# Designing a nanobody against a GyrI-like protein

The target is a bacterial GyrI-like domain-containing protein.

Target sequence: MRFEVVMAEPRPMLYLTRTATMEPRDVEAIMGEAFGAIGAFLATSGVIPAGPPIAVYRDWDMKTGTMKIDLGFPVVSGDVPKASGGVHSGTTPAGKALKAVHHGPYRKLRDTYGALEAHMKQRGMPMSAMAWEVYVSDPDKTPEADLVTEVYMALP

Starting nanobody, numbered sequentially along the chain: QVQLQESGGGLVQPGGSLRLSCAASGSSSRNNMMGWYRQTPGNQRELVATITEDGDTDYADSLKGRFTISRENAENTVYLQMNSLKPEDTAIYYCKYTKFFMGRGVDIYWGQGTQVTVSS

In silico complex, binder last:
């Protein structure tokens, strides 16, 4: 697996925030619900996403096994004021990050995180405070084996 | 594959002390939680104490002040210092190692257990 240090550029974003346990089934259920809700909000508000969906993992607590997830879409700056209710406006993650490209089923993403962690440790990189996933391929139109997901681990 | 090796159990009189240790091998550990649980026959395993990689601890309320959890990250080893032991502390003590993969996986490993018996 290839790893690349990149500089992520911030983009305007509309998103929902959820608290999840770190259990994959809980995360999958929350992502399904949240992406459905933000998708409906964008359609009702006349907002066309400016790029693929994004999930941002933050504020994980190893003691409780919980974290926050921001789930949403980049948007054009003119759509930022349309945020309302539980839909927040902000920016996509920015700054230095370690990037990997995951090919295949989402259930195998654990292997990609394992590989990222091993690479970071081998290089003496500090622990990340944030991770995010960009779902480049649409799972409704793409066979599971052909899914492409970008995975990013924030670097200081 | 993480392997857990507990040691330090045994027979002790009331008021005595024991120090349990648990060494985790097979992975260098970031994003994990280590801890101790105990079990008596016919009951579920109950929390004794947990500790994160950065040293944040949690204890069962009834055990505060008598038990201390500590951790040596370089050797991936967790310790439980048990003081002022009572017959009620008699149980099998299990080491637990929990590894997180961000939200895409949780692996839980249990040791085989070490018997602690507090008896006059």
């Amino acid at each position: 697996m290839r790893f690349e240090v990149v500089m992520a550029e911030p983009r305007p974003m509309l998103y929902l925030t959820r608290t999840a346990t770190m259990e994959p089934r809980d995360v999958e259920a929350i992502m399904g619900e949240a992406f459905g809700a933000i998708g409906a909000f964008l359609a009702t508000s006349g907002v066309i996403p400016a790029g693929p969906p994004i999930a941002v993992y933050r504020d994980w607590d190893m003691k409780t096994g919980t974290m926050k997830i921001d789930l949403g879409f980049p948007v054009v700056s003119g759509d930022v004021p349309k945020a309302s209710g539980g839909v927040h406006s902000g920016t996509t993650p920015a700054g230095k990050a370690l990037k990997a490209v995951h090919h295949g089923p989402y259930r195998k993403l654990r292997d990609t995180y394992g590989a990222l962690e091993a690479h970071m440790k081998q290089r003496g990189m500090p622990m990340s405070a944030m991770a995010w996933e960009v779902y480049v391929s649409d799972p409704d139109k793409t066979p599971e084996a052909d899914l492409v997901t970008e995975v990013y681990m924030a670097l200081p | 594959q993480v392997q857990l090796q507990e040691s330090g159990g045994g027979l002790v009189q009331p008021g005595g002390s024991l120090r349990l240790s648990c060494a985790a091998s097979g992975s260098s550990s970031r994003n994990n939680m280590m801890g101790w649980y105990r079990q008596t026959p016919g009951n579920q395993r109950e929390l004794v104490a947990t500790i994160t990689e950065d040293g944040d601890t949690d204890y069962a309320d009834s055990l505060k002040g008598r038990f201390t959890i500590s951790r040596e990250n370089a050797e991936n080893t967790v310790y439980l210092q048990m003081n002022s032991l009572k017959p009620e502390d008699t149980a099998i003590y299990y080491c637990k190692y929990t590894k997180f993969f961000m939200g895409r996986g949780v692996d839980i490993y249990w040791g085989q257990g070490t018997q602690v018996t507090v008896s006059s």

All structures and binding effects here are model predictions, and experiments might show otherwise.

## Design 1

Does the D58W, K99H, F101Y variant hold the target more tightly than the starting nanobody?

Result: Seemingly not; its predicted grip loosens greatly. Originally, binder Lys99 forms a salt bridge with target Glu117, binder Phe101 rests against target Arg110 and Gly114, and binder Asp58 grazes target Lys63. Shorter, mostly neutral histidine may lose that bridge, but the variant has no reliable modelled placement to confirm it.

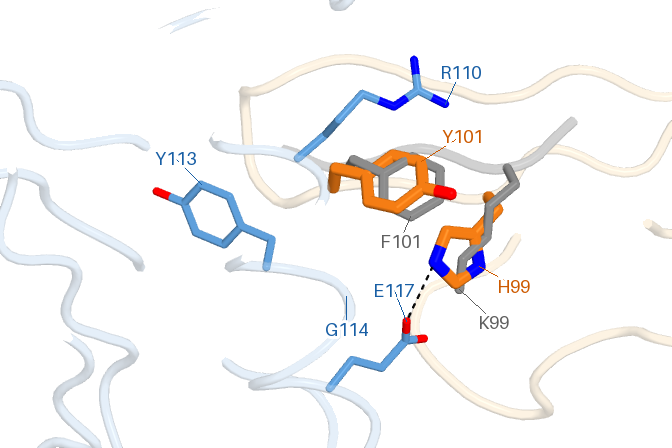
F101Y and K99H near target Arg110, Gly114 and Glu117, with old side chains gray, new ones orange and target residues blue. Each close-up shows one of several predicted models, with close polar atoms joined by dashes; the discussion ignores those that don't recur across predictions.

## Design 2

Judge the N32R, G103T, V106L variant: does binding drop?

Result: Yes, predicted binding drops sharply, and the complex is too uncertain to inspect. In the current lead, binder Gly103 in the CDR3 loop lies close to target Met22, Val27 and Met67. Threonine may crowd that spot, though the other substitutions could also be responsible.

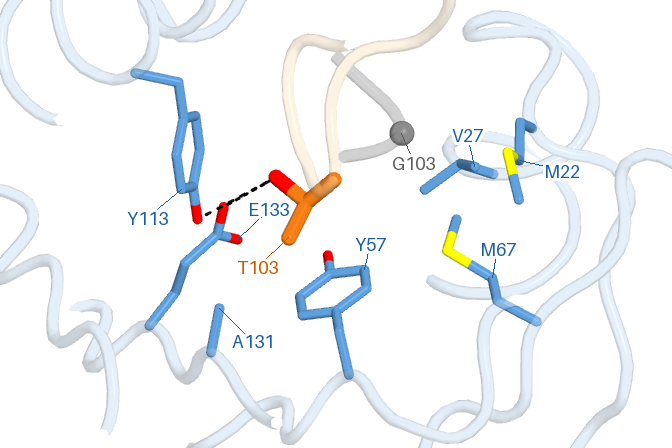
G103T near target Met22, Val27 and Met67.

## Design 3

What is the net effect of M102L, R104H and V106Y?

Result: No net effect on predicted binding. Binder Leu102 keeps methionine's contacts with target Trp60 and Tyr113 but loses Tyr57 and Ala131. Binder His104 replaces arginine's salt bridge to target Glu133 with a hydrogen bond and drops the bonds to target Tyr57 and Tyr135. Binder Tyr106 gains a hydrogen bond to target Glu23, perhaps compensating. The starting nanobody remains the lead.

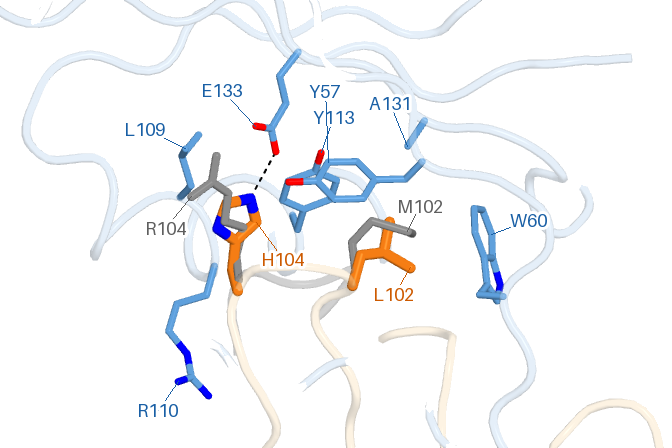
R104H and M102L among target Tyr57, Trp60, Tyr113 and Glu133.

## Design 4

Would swapping the current lead for the S28T, F101W, G103R variant improve our hit?

Result: No, a large predicted setback, with no trustworthy placement on the target. Binder positions 101 and 103 both gain bulk, and arginine may fit poorly beside the target's largely nonpolar Val27 and Met67.

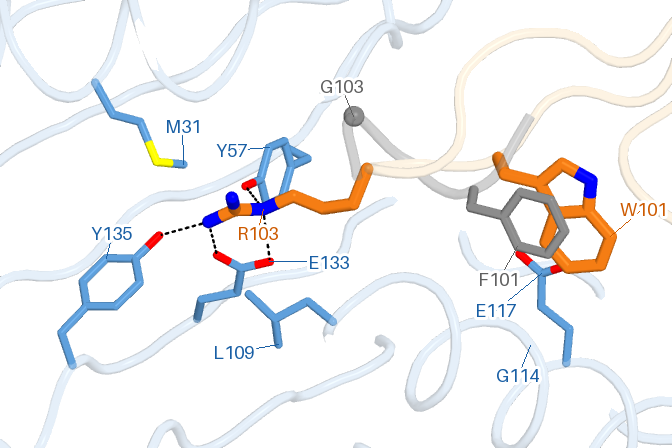
G103R and F101W near target Tyr57, Gly114 and Glu133.

## Design 5

Does the K99T, G103N variant hold on more tightly?

Result: Seemingly not; its predicted grip is far looser and its position unresolved. Threonine cannot reproduce binder Lys99's salt bridge with target Glu117, and asparagine adds a polar side chain where glycine has none. Either could matter.

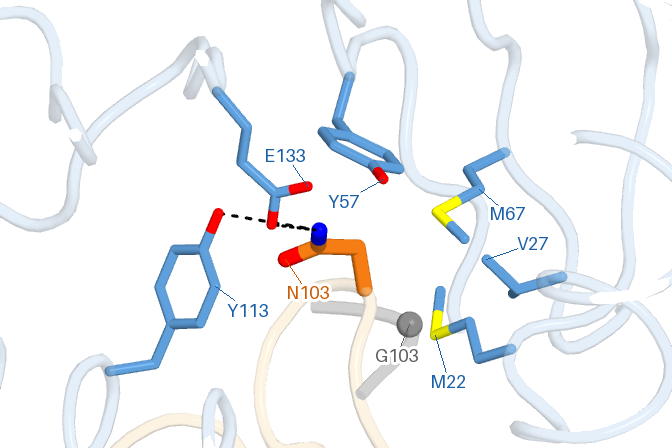
G103N near target Val27, Tyr57 and Met67.

## Design 6

Judge the N32R, T57S, G103N variant: does binding drop?

Result: Yes, predicted binding falls steeply, again without a dependable structure. Binder Lys99 is intact this time, and the replaced Asn32 and Thr57 only brush target Met62 and Lys63. Suspicion grows around binder Gly103, although N32R also recurs from design 2.

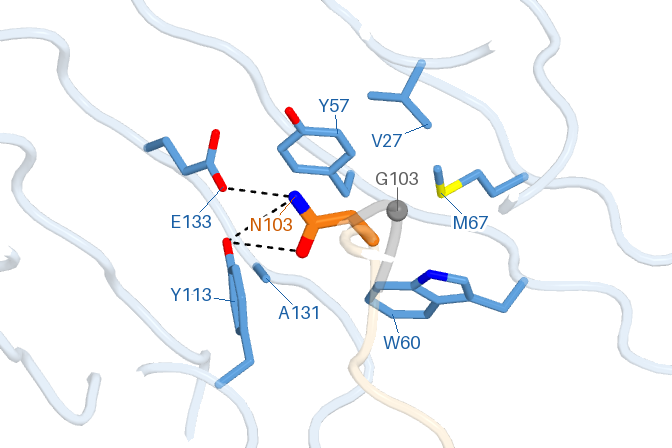
G103N beside target Tyr57, Trp60 and Tyr113.

## Design 7

What is the net effect of R30F and M102L?

Result: A net gain in predicted binding. In CDR1, binder Arg30 touches target Lys121 and hydrogen-bonds to the backbone of target Met125. Phenylalanine instead nestles against target Glu117, Met120, Lys121 and Met127. The methionines plausibly suit its nonpolar ring, and a positive charge beside the lysine disappears. Binder Leu102 contacts target Tyr57, Trp60 and Tyr113. Neither substitution is tested alone; both carry forward in the new lead.

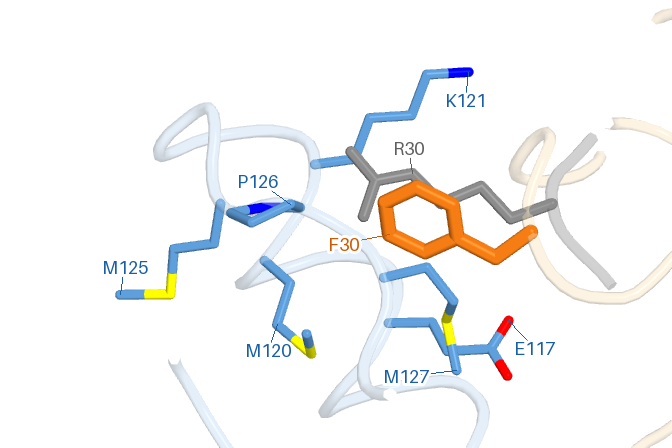
R30F beside target Glu117, Met120, Lys121 and Met127.

## Design 8

Would swapping the current lead for the N31L, R104H, V106Y variant improve our hit?

Result: Yes, a predicted improvement. Binder Leu31 gives up asparagine's side-chain hydrogen bonds to target Trp60 and Glu117. It lies against target Trp60, Met62 and Met127, a greasy patch that should welcome leucine, while its backbone bonds to Glu117. Binder His104 and Tyr106 hydrogen-bond to target Glu133 and Glu23 respectively, although binder Lys99 loses its salt bridge.

R104H and V106Y also appear in the neutral design 3, which hints that N31L helps, but the backgrounds differ. All three carry forward.

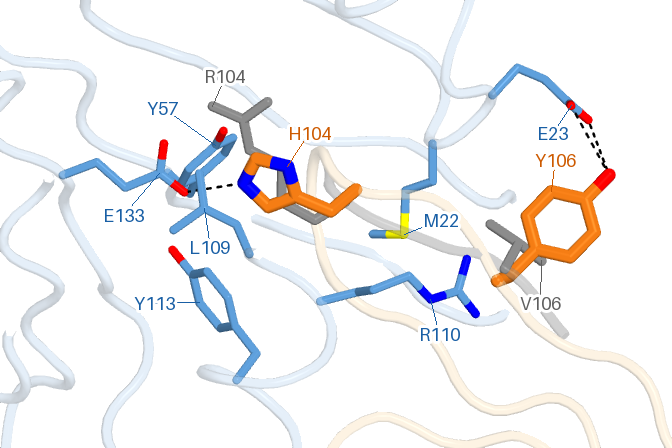
R104H and V106Y near target Glu23, Arg110, Tyr113 and Glu133.

## Design 9

Does the F101W, G103F variant hold on more tightly?

Result: Seemingly not; its predicted grip weakens greatly, and no credible placement emerges. In the current lead, binder Phe101 leans on target Arg110, while binder Gly103 skims target Val27, Tyr57 and Met67. Phenylalanine would match that nonpolar setting, so space or loop shape may be the obstacle, unless tryptophan is responsible.

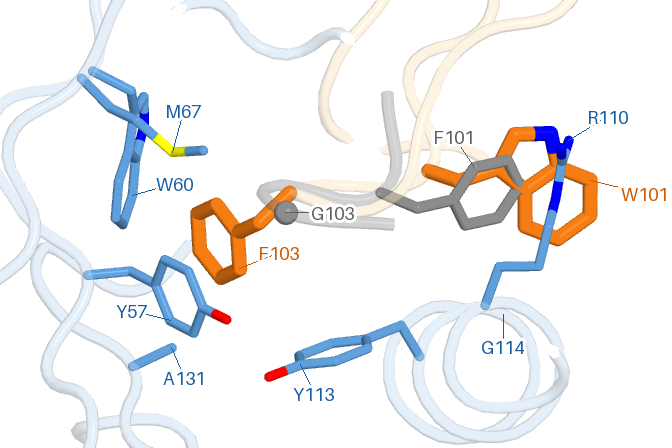
G103F and F101W near target Tyr57, Met67 and Arg110.

## Design 10

Judge the S28G, F30L, Y106Q variant: does binding drop?

Result: No, predicted binding holds steady. Binder Leu30 retains target Met120 and Lys121 but misses Met127, and binder Gln106 loses tyrosine's hydrogen bond to target Glu23. New hydrogen bonds may compensate, joining binder Gly28 to the backbone of target Ala118 and binder Asn76 to target Lys121. The current lead stays.

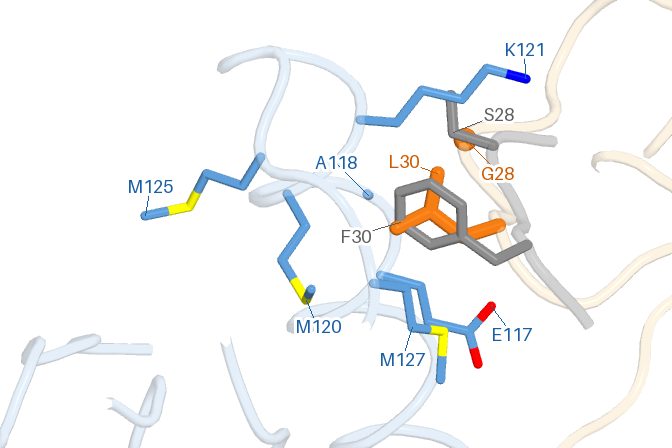
F30L and S28G near target Ala118, Met120 and Lys121.

## Design 11

What is the net effect of M33L, K99R and F101Y?

Result: A net gain in predicted binding. Binder Leu33 settles against target Met62 and Lys63, which methionine only skirts in design 8. Binder Arg99 restores the salt bridge to target Glu117, plausibly through its longer reach. Binder Tyr101 meets target Arg110 much as phenylalanine does, so F101Y is tolerated here despite its presence in design 1. All three carry forward and share the credit.

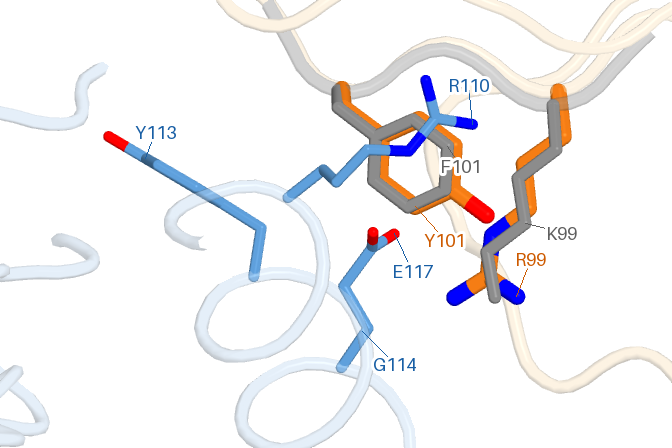
F101Y and K99R near target Arg110 and Glu117.

## Design 12

Would swapping the current lead for the F30Y, L33D, G103W variant improve our hit?

Result: No, a large predicted setback. Binder Trp103 reaches target Met22, Val27, Tyr57, Trp60, Met67 and Tyr113, and binder Tyr30 hydrogen-bonds to the backbones of target Lys121 and Met125. However, binder Asp33 loses leucine's contacts, and binder residues 29 to 31 lose hydrogen bonds to target Glu117. The added contacts may come at the cost of displacing CDR1.

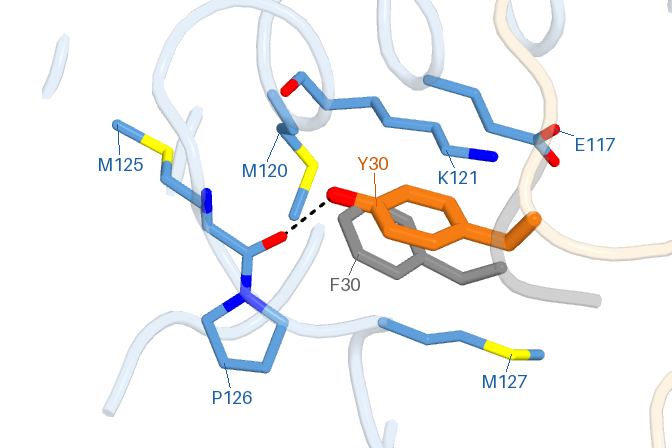
F30Y beside target Glu117, Lys121 and Met125.

## Design 13

Does the L31Y, H104V variant hold on more tightly?

Result: Seemingly not; its predicted grip loosens greatly. Binder Tyr31 keeps leucine's neighbors and reaches target Ser128 and Met153, but loses the backbone bond to target Glu117. Binder Val104 still touches target Leu109, Arg110 and Tyr113, yet cannot hydrogen-bond to Glu133. Leaving that acid without its partner may be costly.

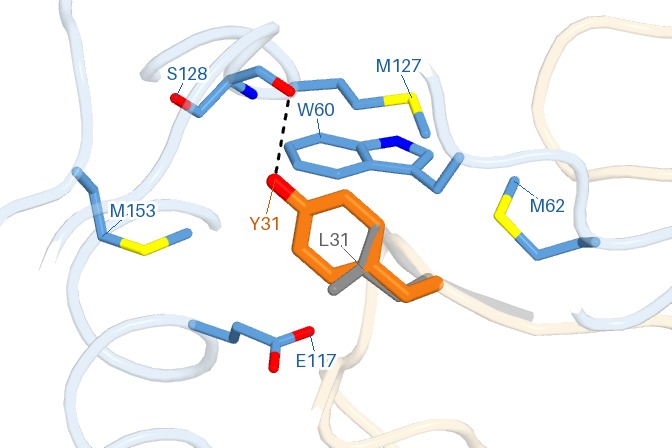
L31Y among target Trp60, Met62, Glu117 and Ser128.

## Design 14

Judge the S29Y, R99H, H104Y variant: does binding drop?

Result: Yes, predicted binding drops. Binder Tyr29 loses serine's hydrogen bonds to target Glu117 and Lys121, and binder His99 offers Glu117 a hydrogen bond in place of a salt bridge. Binder Tyr104 bonds to target Tyr57 and Glu133, so the weaker links around Glu117 look the likelier cause. Binder Asp56 also sits near target Asp61, a possible repulsion.

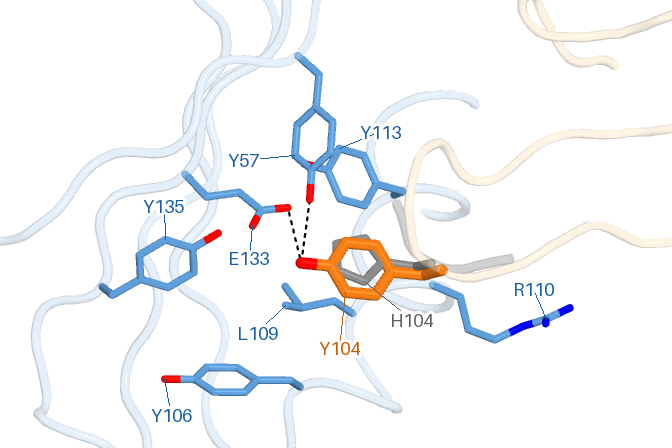
H104Y among target Tyr57, Arg110, Tyr113 and Glu133.

## Design 15

What is the net effect of H104G and G105N?

Result: A large net loss in predicted binding. Binder Gly104 gives up histidine's contacts with target Leu109, Arg110 and Tyr113 and its bond to Glu133. Binder Asn105 adds hydrogen bonds to target Met22 and Arg110, apparently too little to compensate. Binder Leu31 also loses contact with target Glu117.

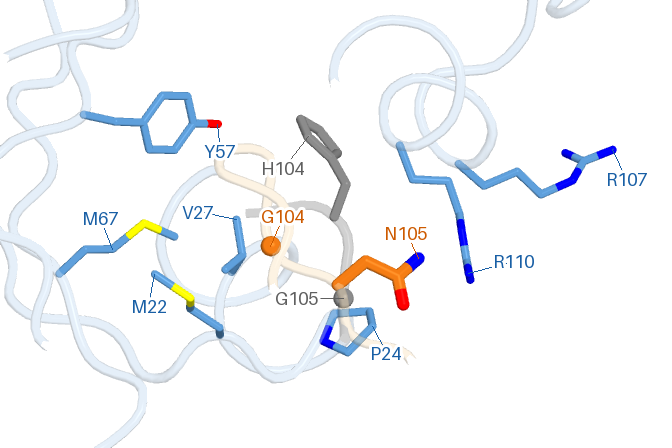
H104G and G105N near target Met22, Pro24 and Arg110.

## The overall best design

Design 11 is the best, predicted to bind far better than the start, with a confidently modelled interface. It carries R30F, N31L, M33L, K99R, F101Y, M102L, R104H and V106Y.

Final sequence: QVQLQESGGGLVQPGGSLRLSCAASGSSSFLNLMGWYRQTPGNQRELVATITEDGDTDYADSLKGRFTISRENAENTVYLQMNSLKPEDTAIYYCKYTRFYLGHGYDIYWGQGTQVTVSS

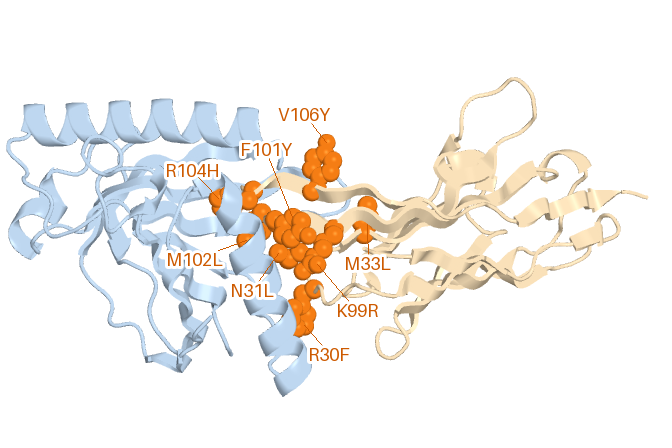
The final complex, with the target pale blue, the binder pale orange and side chains that differ from the start as orange spheres.

## What this target wants

In CDR1, the predictions favor nonpolar side chains at binder positions 30, 31 and 33, covering target Met120, Met127, Trp60 and Met62. They also favor hydrogen bonds from binder Ser29 and the neighboring backbone to target Glu117.

In CDR3, they favor arginine at binder position 99 for target Glu117, an aromatic ring at 101 against target Arg110, and leucine or methionine at 102 against target Trp60 and Tyr113. Binder position 104 appears to need a sizeable hydrogen-bond donor for target Glu133, while 106 is more forgiving. Binder Phe100 against target Met22 and Met62 goes untested, as do the salt bridges from binder Glu53, Asp56 and Asp107 to target Lys121, Lys63 and Arg110.

Above all, the predictions favor keeping binder Gly103: every design replacing it fares far worse, though always alongside other substitutions. With the same caveat, they argue against aspartate at binder position 33, histidine or threonine at 99, tryptophan at 101, and valine or glycine at 104.